# Reading an antibody interface with protein S100-Z-like

Our starting design is an antibody Fv that sits across helices and a loop of protein S100-Z-like from Pseudophryne corroboree.

Target: MPTQLETALEEMIAVFYEFSKQEGNQNLLTKGELQKLLQEELKLPEWTQKDPSYVDIILKTVDENKDGQVSFEEYAKLVSRLIQSYHDFNQ

Starting design: VH: EVQLVESGGGLVQPGGSLRLSCAASGFTFSSYEMHWVRQAPGKGLEWVAYIWAEFDTTSYADSVKGRFTISADTSKNTAYLQMNSLRAEDTAVYYCARDKYSFLGMAILAYWGQGTLVTVSS VL: DIQMTQSPSSLSASVGDRVTITCRASQSISDFLAWYQQKPGKAPKLLIYSANKLQSGVPSRFSGSGSGTDFTLTISSLQPEDFATYYCQQYNSLPPTFGQGTKVEIK

Co-folded model of the target and the binder:
């Protein structure tokens, strides 16, 4: 049986591909797929979803090659930032 | 330890200007949304503005748009509220507050300064 | 703007009483609601966020409930240090807006 941490890692990986397989290159998230991922997998206030600069900010922080798409490696960096943010949530 | 210290309040005539400062310490200043919230004497709380310095993002309450400007100097870990064309109804204690979360700020105001009083009177 | 209406405007209670304060939003805010405590001459202090999650360092006698438009802050056993004014605040939409406050006085 997988451990609690192994299960969490497998689910994080599955979430990436659930959204990246929808359009274009199935190994990359488009801006639209990233936006859907954030809207469906994180509980964010309505105002963050209506402001396109909010998604653009997130894209800028992880899109290292500036191609407007997010690789799994870049997604892992996003997850790291989210873990830090959620750590503050629980303090 | 997160600390926020407001300054710059005082007495000013209608139509005058004042600049408030919020000196911050104990966290990575640019990563958090910084908010101004005001409270008129004997009244409730009213959100005024926020800035997210890392991304140069701002928003304002309608009651202050065009008159107030929020800014930040990340080298000094300080947020500012420039208040122009002041009116009697701007009289309040002004608090700066930090959002609970870095990166995904939501306007959950987890840390507050002590406040600085602004009085607009003839 | 989303209007937040608190009830009652004030109340008096004895140490040990269960105190309930309500907050109603003019439209659905999901669970994007925070509660703050403010003592005279002091800044507000965050108590509850996400409608029912207790901020670190806040005593467990404070609890929150609700979603959508109707929310409740409960103090299960009122203590002398709980004399304060309590505010709800929505963060579903900009501008974030506060209720008018509920003053809790100890008998």
């Amino acid at each position: 049986m997988p451990t609690q941490l192994e299960t969490a890692l497998e689910e994080m990986i599955a979430v990436f591909y659930e959204f990246s397989k929808q359009e274009g290159n199935q190994n990359l998230l488009t801006k639209g797929e990233l936006q859907k991922l954030l809207q469906e997998e994180l509980k964010l206030p309505e105002w963050t979803q209506k402001d396109p600069s909010y998604v653009d900010i997130i894209l800028k922080t992880v899109d290292e090659n500036k191609d407007g798409q997010v690789s799994f490696e870049e997604y892992a960096k996003l997850v790291s930032r989210l873990i830090q943010s959620y750590h503050d949530f629980n303090q | 330890e997160v600390q926020l210290v407001e300054s710059g309040g005082g007495l000013v005539q209608p139509g005058g200007s004042l600049r408030l400062s919020c000196a911050a310490s104990g966290f990575t200043f640019s990563s958090y949304e910084m908010h101004w919230v005001r409270q008129a004497p004997g009244k409730g709380l009213e959100w005024v503005a926020y800035i997210w310095a890392e991304f140069d993002t701002t928003s304002y309450a309608d009651s202050v748009k065009g008159r107030f400007t929020i800014s930040a100097d990340t080298s000094k870990n300080t947020a500012y509220l420039q208040m122009n064309s002041l009116r009697a109804e701007d009289t309040a204690v002004y608090y700066c507050a930090r959002d609970k979360y870095s990166f995904l700020g939501m306007a959950i105001l987890a840390y507050w300064g002590q406040g600085t009083l602004v009085t607009v009177s003839s | 703007d989303i209007q937040m209406t608190q009830s009652p405007s004030s109340l008096s209670a004895s140490v040990g009483d269960r105190v309930t304060i309500t907050c109603r939003a003019s439209q659905s805010i999901s669970d994007f609601l925070a509660w703050y405590q403010q003592k005279p001459g002091k800044a507000p202090k965050l108590l509850i966020y996400s409608a029912n999650k207790l901020q670190s360092g806040v005593p467990s006698r404070f609890s929150g409930s609700g979603s959508g438009t109707d929310f409740t802050l409960t103090i299960s056993s009122l203590q002398p240090e709980d004399f304060a004014t309590y505010y709800c605040q929505q963060y579903n939409s900009l501008p974030p807006t506060f209720g008018q406050g509920t003053k809790v006085e100890i008998k």

Structures and outcomes alike are computed here, with no affinity measurement behind them. Numbering runs sequentially along each chain. Binder residues are marked heavy or light, and unmarked ones belong to the target.

Heavy Phe103, in CDR-H3, nestles against the target's Ile58, Thr61, Leu78, Arg81 and Leu82, while heavy Leu104 meets Tyr54 and Leu82. In CDR-H2, heavy Trp52 and Phe55 cover Ile57. The light chain's CDR-L1 and CDR-L3 follow the target from Lys43 to Trp47, and both chains touch Phe89.

## Trial 1: heavy F55L and L104F

Do heavy F55L and L104F damage binding?

Result: They don't; predicted binding is stable. Heavy Leu55 keeps the target's Ile57 but lets go of Thr61. Heavy Phe104 adds Leu38, Leu42, Leu44 and Ile58 to its position's partners. The ring finds a greasy home, yet the pair brings no net gain.

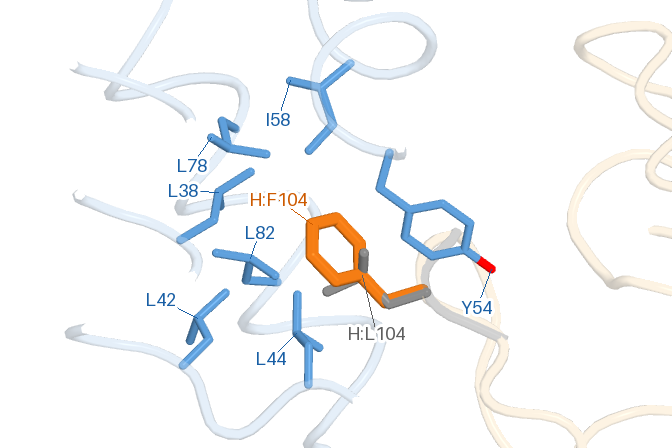
Heavy L104F near Leu38, Leu42, Leu44 and Ile58, with the old side chain gray, the new one orange and target residues blue. Only one of the repeated predictions is pictured each time, with dashes for its possible hydrogen bonds; the text goes by what most predictions agree on, which may be fewer bonds.

## Trial 2: heavy S102I and light S93L

Would ordering heavy S102I with light S93L give us a better binder?

Result: No, an equivalent one is predicted. Heavy Ile102 retains the backbone hydrogen bond to the target's Ser85 and leans on Gln84. Light Leu93 rests on Glu46 and Trp47, which serine only grazed. Heavy Gly105 loses its bond to Tyr54, possibly offsetting the added packing.

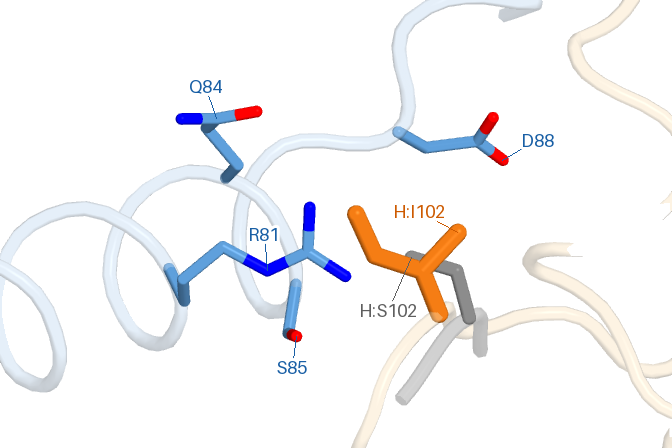
Heavy S102I beside the target's Gln84 and Ser85.

## Trial 3: light K53F and N92L

If we swap in light K53F and N92L, does the binder hold on any differently?

Result: Yes, it is predicted to lose hold. Light position 53, in CDR-L2, makes no lasting contact either way. Light Leu92 packs against the target's Pro45 and Glu46, but gives up asparagine's side-chain hydrogen bond to Glu46 and the backbone bond to Trp47. Those losses may matter, though neither mutation is tested alone.

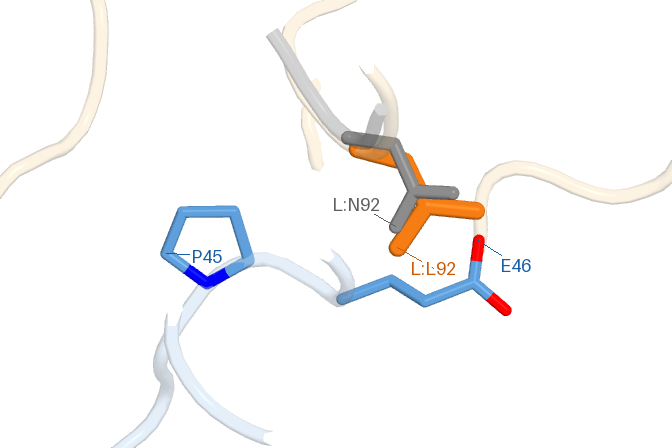
Light N92L beside the target's Pro45 and Glu46.

## Trial 4: heavy G105F and light N92S

Weaker or stronger: the binder with heavy G105F and light N92S?

Result: Neither, by prediction. Heavy Phe105 trades glycine's backbone bond to the target's Tyr54 for packing on Trp47. Light Ser92 preserves the backbone bonds to Glu46 and Trp47, hinting that these count for more than asparagine's side-chain bond.

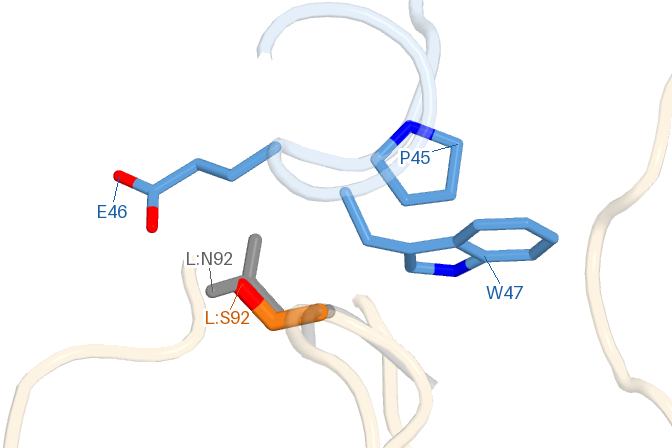
Light N92S with the target's Pro45, Glu46 and Trp47.

## Trial 5: heavy S102D

Does heavy S102D damage binding?

Result: It doesn't; modelled binding holds steady. Aspartate keeps the backbone bond to the target's Ser85, adds another hydrogen bond there and forms a salt bridge with Arg81. Stripping water from charged groups is costly, which may cancel the benefit.

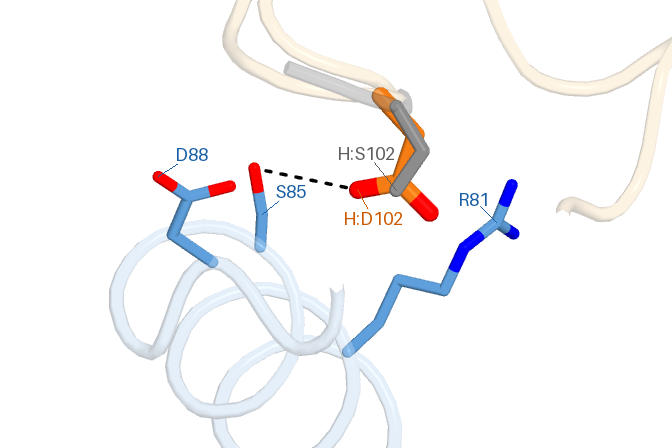
Heavy S102D near the target's Arg81 and Ser85.

## Trial 6: heavy M106T and light Y91N

Would heavy M106T with light Y91N buy us a better binder?

Result: No, we expect a comparable one. Both smaller side chains withdraw from the target's Pro45, and light position 91 loses its backbone bond to Trp47. Elsewhere, the salt bridge from light Asp31 to Lys43 disappears and one from heavy Glu33 to Lys50 forms. The interface seems to compensate by shifting.

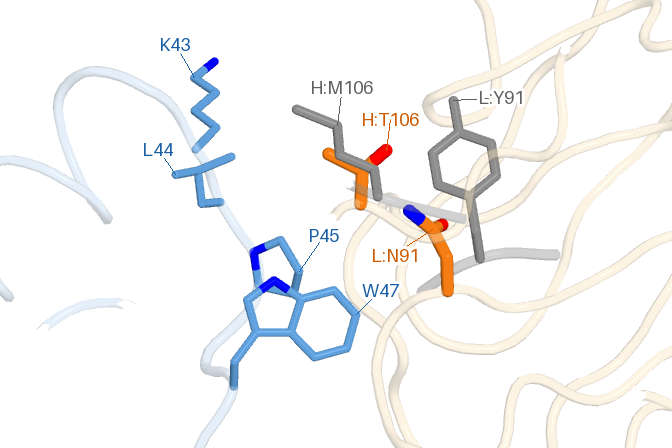
Heavy M106T and light Y91N around the target's Leu44, Pro45 and Trp47.

## Trial 7: heavy L104Y and light Y91F

With heavy L104Y and light Y91F swapped in, does the grip change?

Result: Yes, the predicted grip loosens. Light Phe91 keeps tyrosine's contacts, while heavy Tyr104 adds the target's Leu44 and a hydrogen bond to Tyr86. The contacts don't explain the decline. Since phenylalanine was tolerated at heavy 104, a hydroxyl in greasy surroundings is one suspect, but the light mutation could also be responsible.

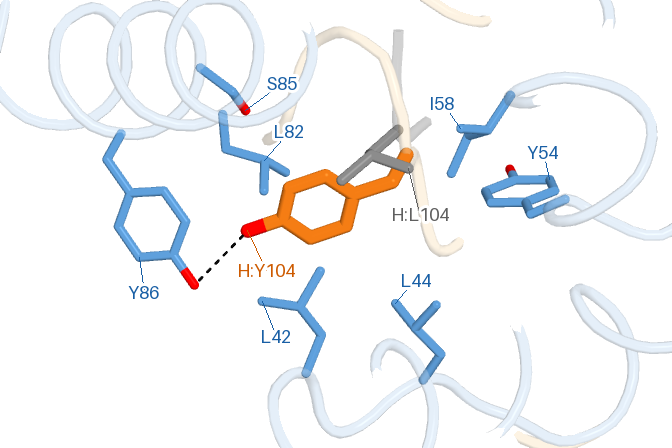
Heavy L104Y among the target's Leu44, Tyr54, Leu82 and Tyr86.

## Trial 8: light F32Y and S93Q

Weaker or stronger: the binder with light F32Y and S93Q?

Result: Stronger in the prediction, and this becomes the running best. Light Tyr32 still lies along the target's Lys43, Leu44 and Pro45, and now hydrogen-bonds to the Lys43 backbone. Light Gln93 merely brushes Trp47. A hydroxyl meeting loop backbone is a plausible explanation, but the credit belongs to the pair.

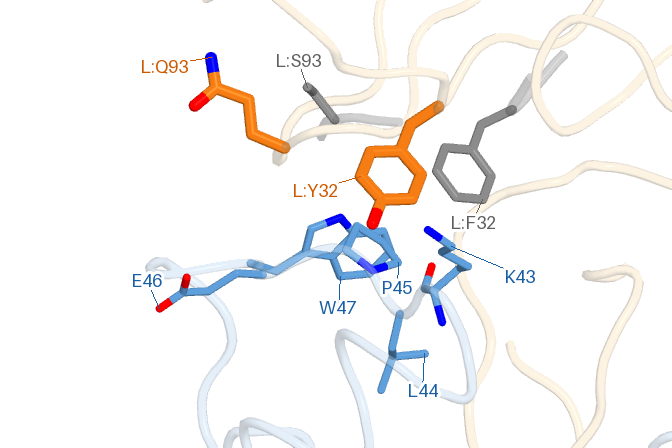
Light F32Y and S93Q along the target's Lys43 to Trp47.

## Trial 9: heavy S31V

Does heavy S31V harm binding?

Result: It does; predicted binding suffers. This CDR-H1 serine only skims the target's Arg81, and valine makes no persistent contact. So small a difference offers little explanation; perhaps a branched, nonpolar side chain suits this edge poorly.

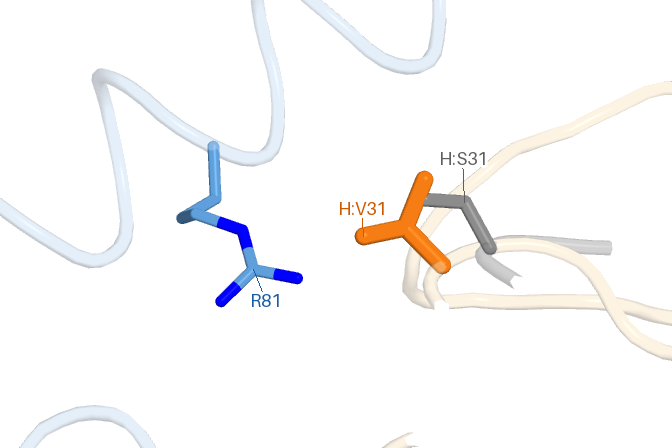
Heavy S31V and the target's Arg81.

## Trial 10: heavy Y101Q and light Q93Y

Would ordering heavy Y101Q with light Q93Y improve on what we have?

Result: Yes, a better binder is predicted, and both mutations join the running best. Heavy position 101 leaves the target's Tyr86, and its glutamine hydrogen-bonds to Ser85 while packing on Ser85 and Phe89. Light Tyr93 settles against Glu46. Heavy Tyr32 also gains Asp88 and heavy Lys100 bonds to the Gln91 backbone, although light Tyr32 loses its bond to the Lys43 backbone.

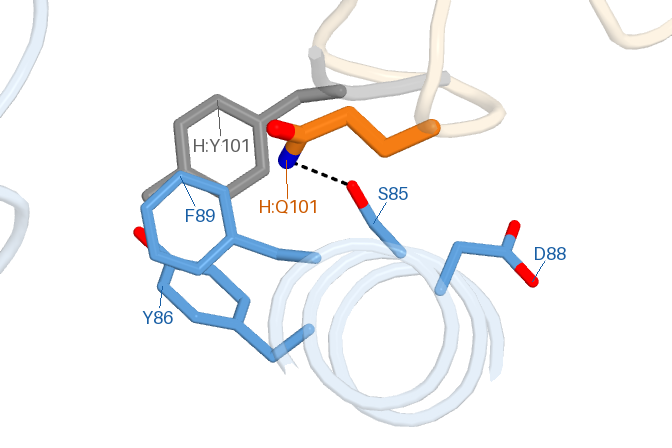
Heavy Y101Q near the target's Ser85, Tyr86 and Phe89.

## Trial 11: heavy T57I and light N92R

If we introduce heavy T57I and light N92R, is the target held any differently?

Result: Yes, less firmly in the model. Heavy Ile57 packs against the target's Ile57, which threonine scarcely reached. Light Arg92 gains a salt bridge to Glu46 but loses the bonds to that residue's backbone. As with leucine here, disturbed backbone pairing is a possible cause, though the partner mutation clouds the inference.

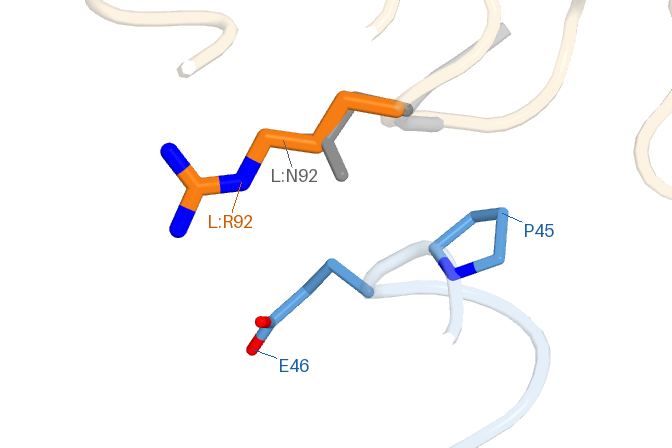
Light N92R beside the target's Pro45 and Glu46.

## Trial 12: heavy Q101F

Weaker or stronger: the binder with heavy Q101F?

Result: Weaker, as computed. Phenylalanine keeps the target's Phe89 but cannot supply glutamine's hydrogen bond to Ser85. The contacts from heavy Tyr32 to Asp88 and heavy Lys100 to Gln91 vanish too. This lone mutation suggests that glutamine helps seat its neighbors along the helix.

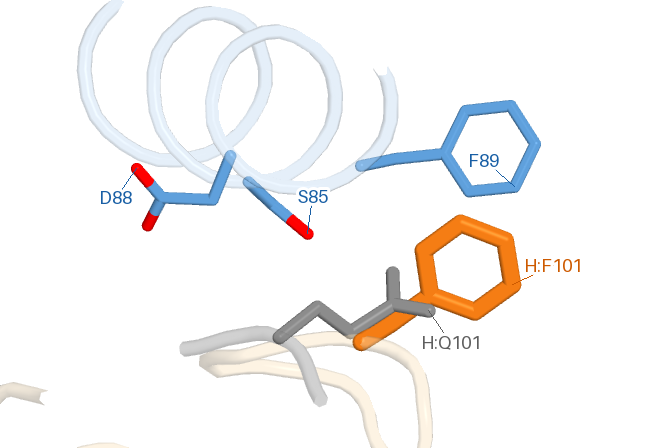
Heavy Q101F with the target's Ser85, Asp88 and Phe89.

## Trial 13: heavy S102W

Is binding damaged by heavy S102W?

Result: It is; the predicted binding weakens. In the running best, heavy Ser102 also hydrogen-bonds to the target's Asp88. Tryptophan keeps the backbone bonds and spreads over Arg81, Gln84, Ser85 and Asp88, but loses the side-chain bond. Light Tyr49 and Lys53 each lose an interaction with Phe89. Since isoleucine and aspartate were tolerated earlier, bulk may be the trouble.

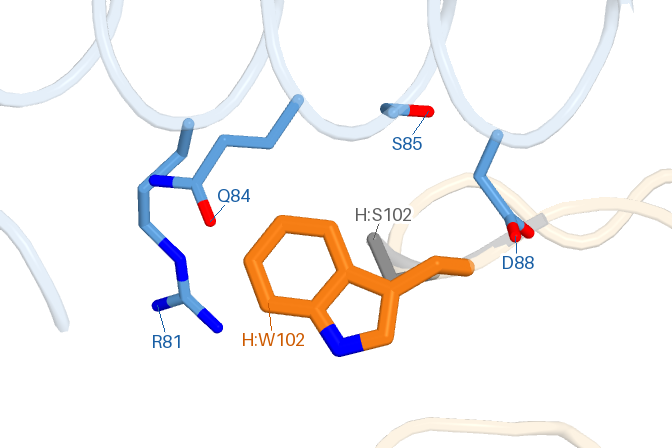
Heavy S102W against the target's Arg81, Gln84, Ser85 and Asp88.

## Trial 14: light D31G and K53W

Would light D31G with K53W give us a better binder?

Result: No, the prediction is much the same. Light Gly31 forfeits the salt bridge to the target's Lys43, while light Trp53 keeps Phe89 and reaches Asn90. The changes may balance, or both may matter little.

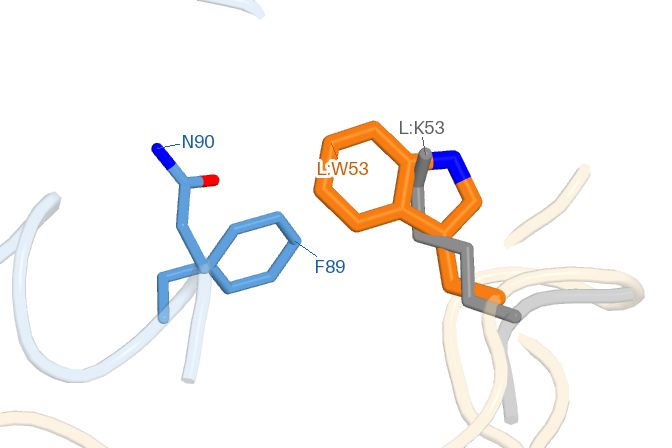
Light K53W beside the target's Phe89 and Asn90.

## Trial 15: heavy F55V

If we swap in heavy F55V, does the binder hold on any differently?

Result: Yes, it is predicted to hold on better, and the mutation is kept. Valine stays on the target's Ile57 and exchanges Thr61 for Lys60, while heavy Trp52 takes over Thr61. A compact branch may let CDR-H2 settle more snugly. Leucine also shrank this position, without a gain, but came with another mutation in an earlier design.

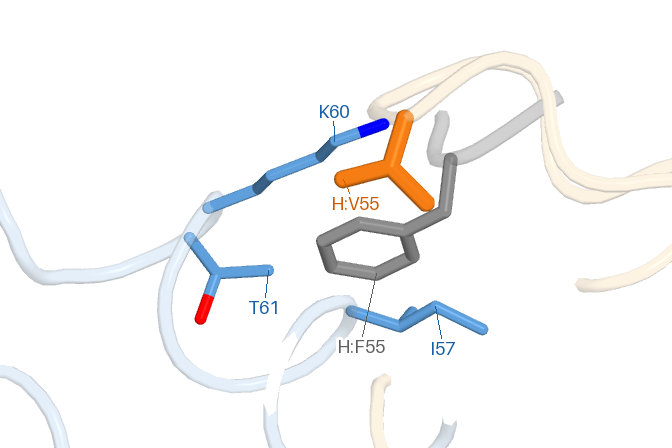
Heavy F55V near the target's Ile57, Lys60 and Thr61.

## The resulting design

The overall best carries heavy F55V and Y101Q with light F32Y and S93Y, the last reached by way of glutamine. It is predicted to bind far better than the start, with a confidently modelled interface.

Final design: VH: EVQLVESGGGLVQPGGSLRLSCAASGFTFSSYEMHWVRQAPGKGLEWVAYIWAEVDTTSYADSVKGRFTISADTSKNTAYLQMNSLRAEDTAVYYCARDKQSFLGMAILAYWGQGTLVTVSS VL: DIQMTQSPSSLSASVGDRVTITCRASQSISDYLAWYQQKPGKAPKLLIYSANKLQSGVPSRFSGSGSGTDFTLTISSLQPEDFATYYCQQYNYLPPTFGQGTKVEIK

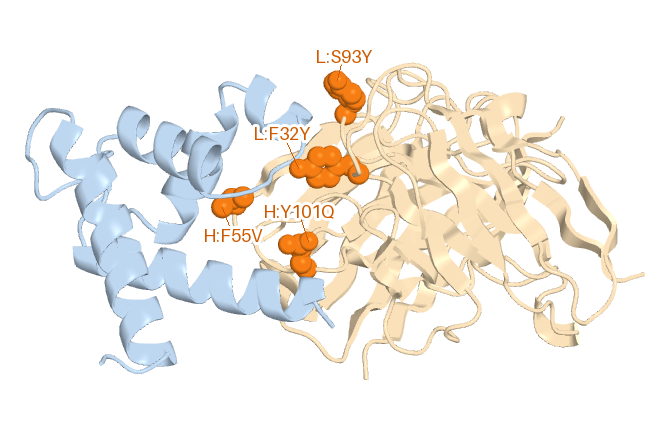
The whole final complex, with the target pale blue, the binder pale orange and side chains that differ from the start as orange spheres.

## What does this target want?

The predicted interface centers on nonpolar side chains: heavy Phe103, never varied here, against the target's Ile58, Leu78 and Leu82, with heavy Leu104 alongside. Over Ile57, the predictions favor compact valine at heavy 55 beside heavy Trp52. Along Ser85 to Phe89, they favor hydrogen-bonding glutamine at heavy 101 and a modest side chain at heavy 102. These two choices, valine and glutamine, have support from single mutations.

Along the target's Lys43 to Trp47, the favored designs have tyrosines at light 32 and 93, and a small polar residue at light 92 that preserves backbone pairing with Glu46 and Trp47.

The predictions argue against phenylalanine at heavy 101, tryptophan at heavy 102 and valine at heavy 31. Less certainly, because they come in pairs, they disfavor leucine or arginine at light 92 and tyrosine at heavy 104. Extra packing or a new salt bridge is no guarantee of better predicted binding, especially when existing hydrogen bonds are the price.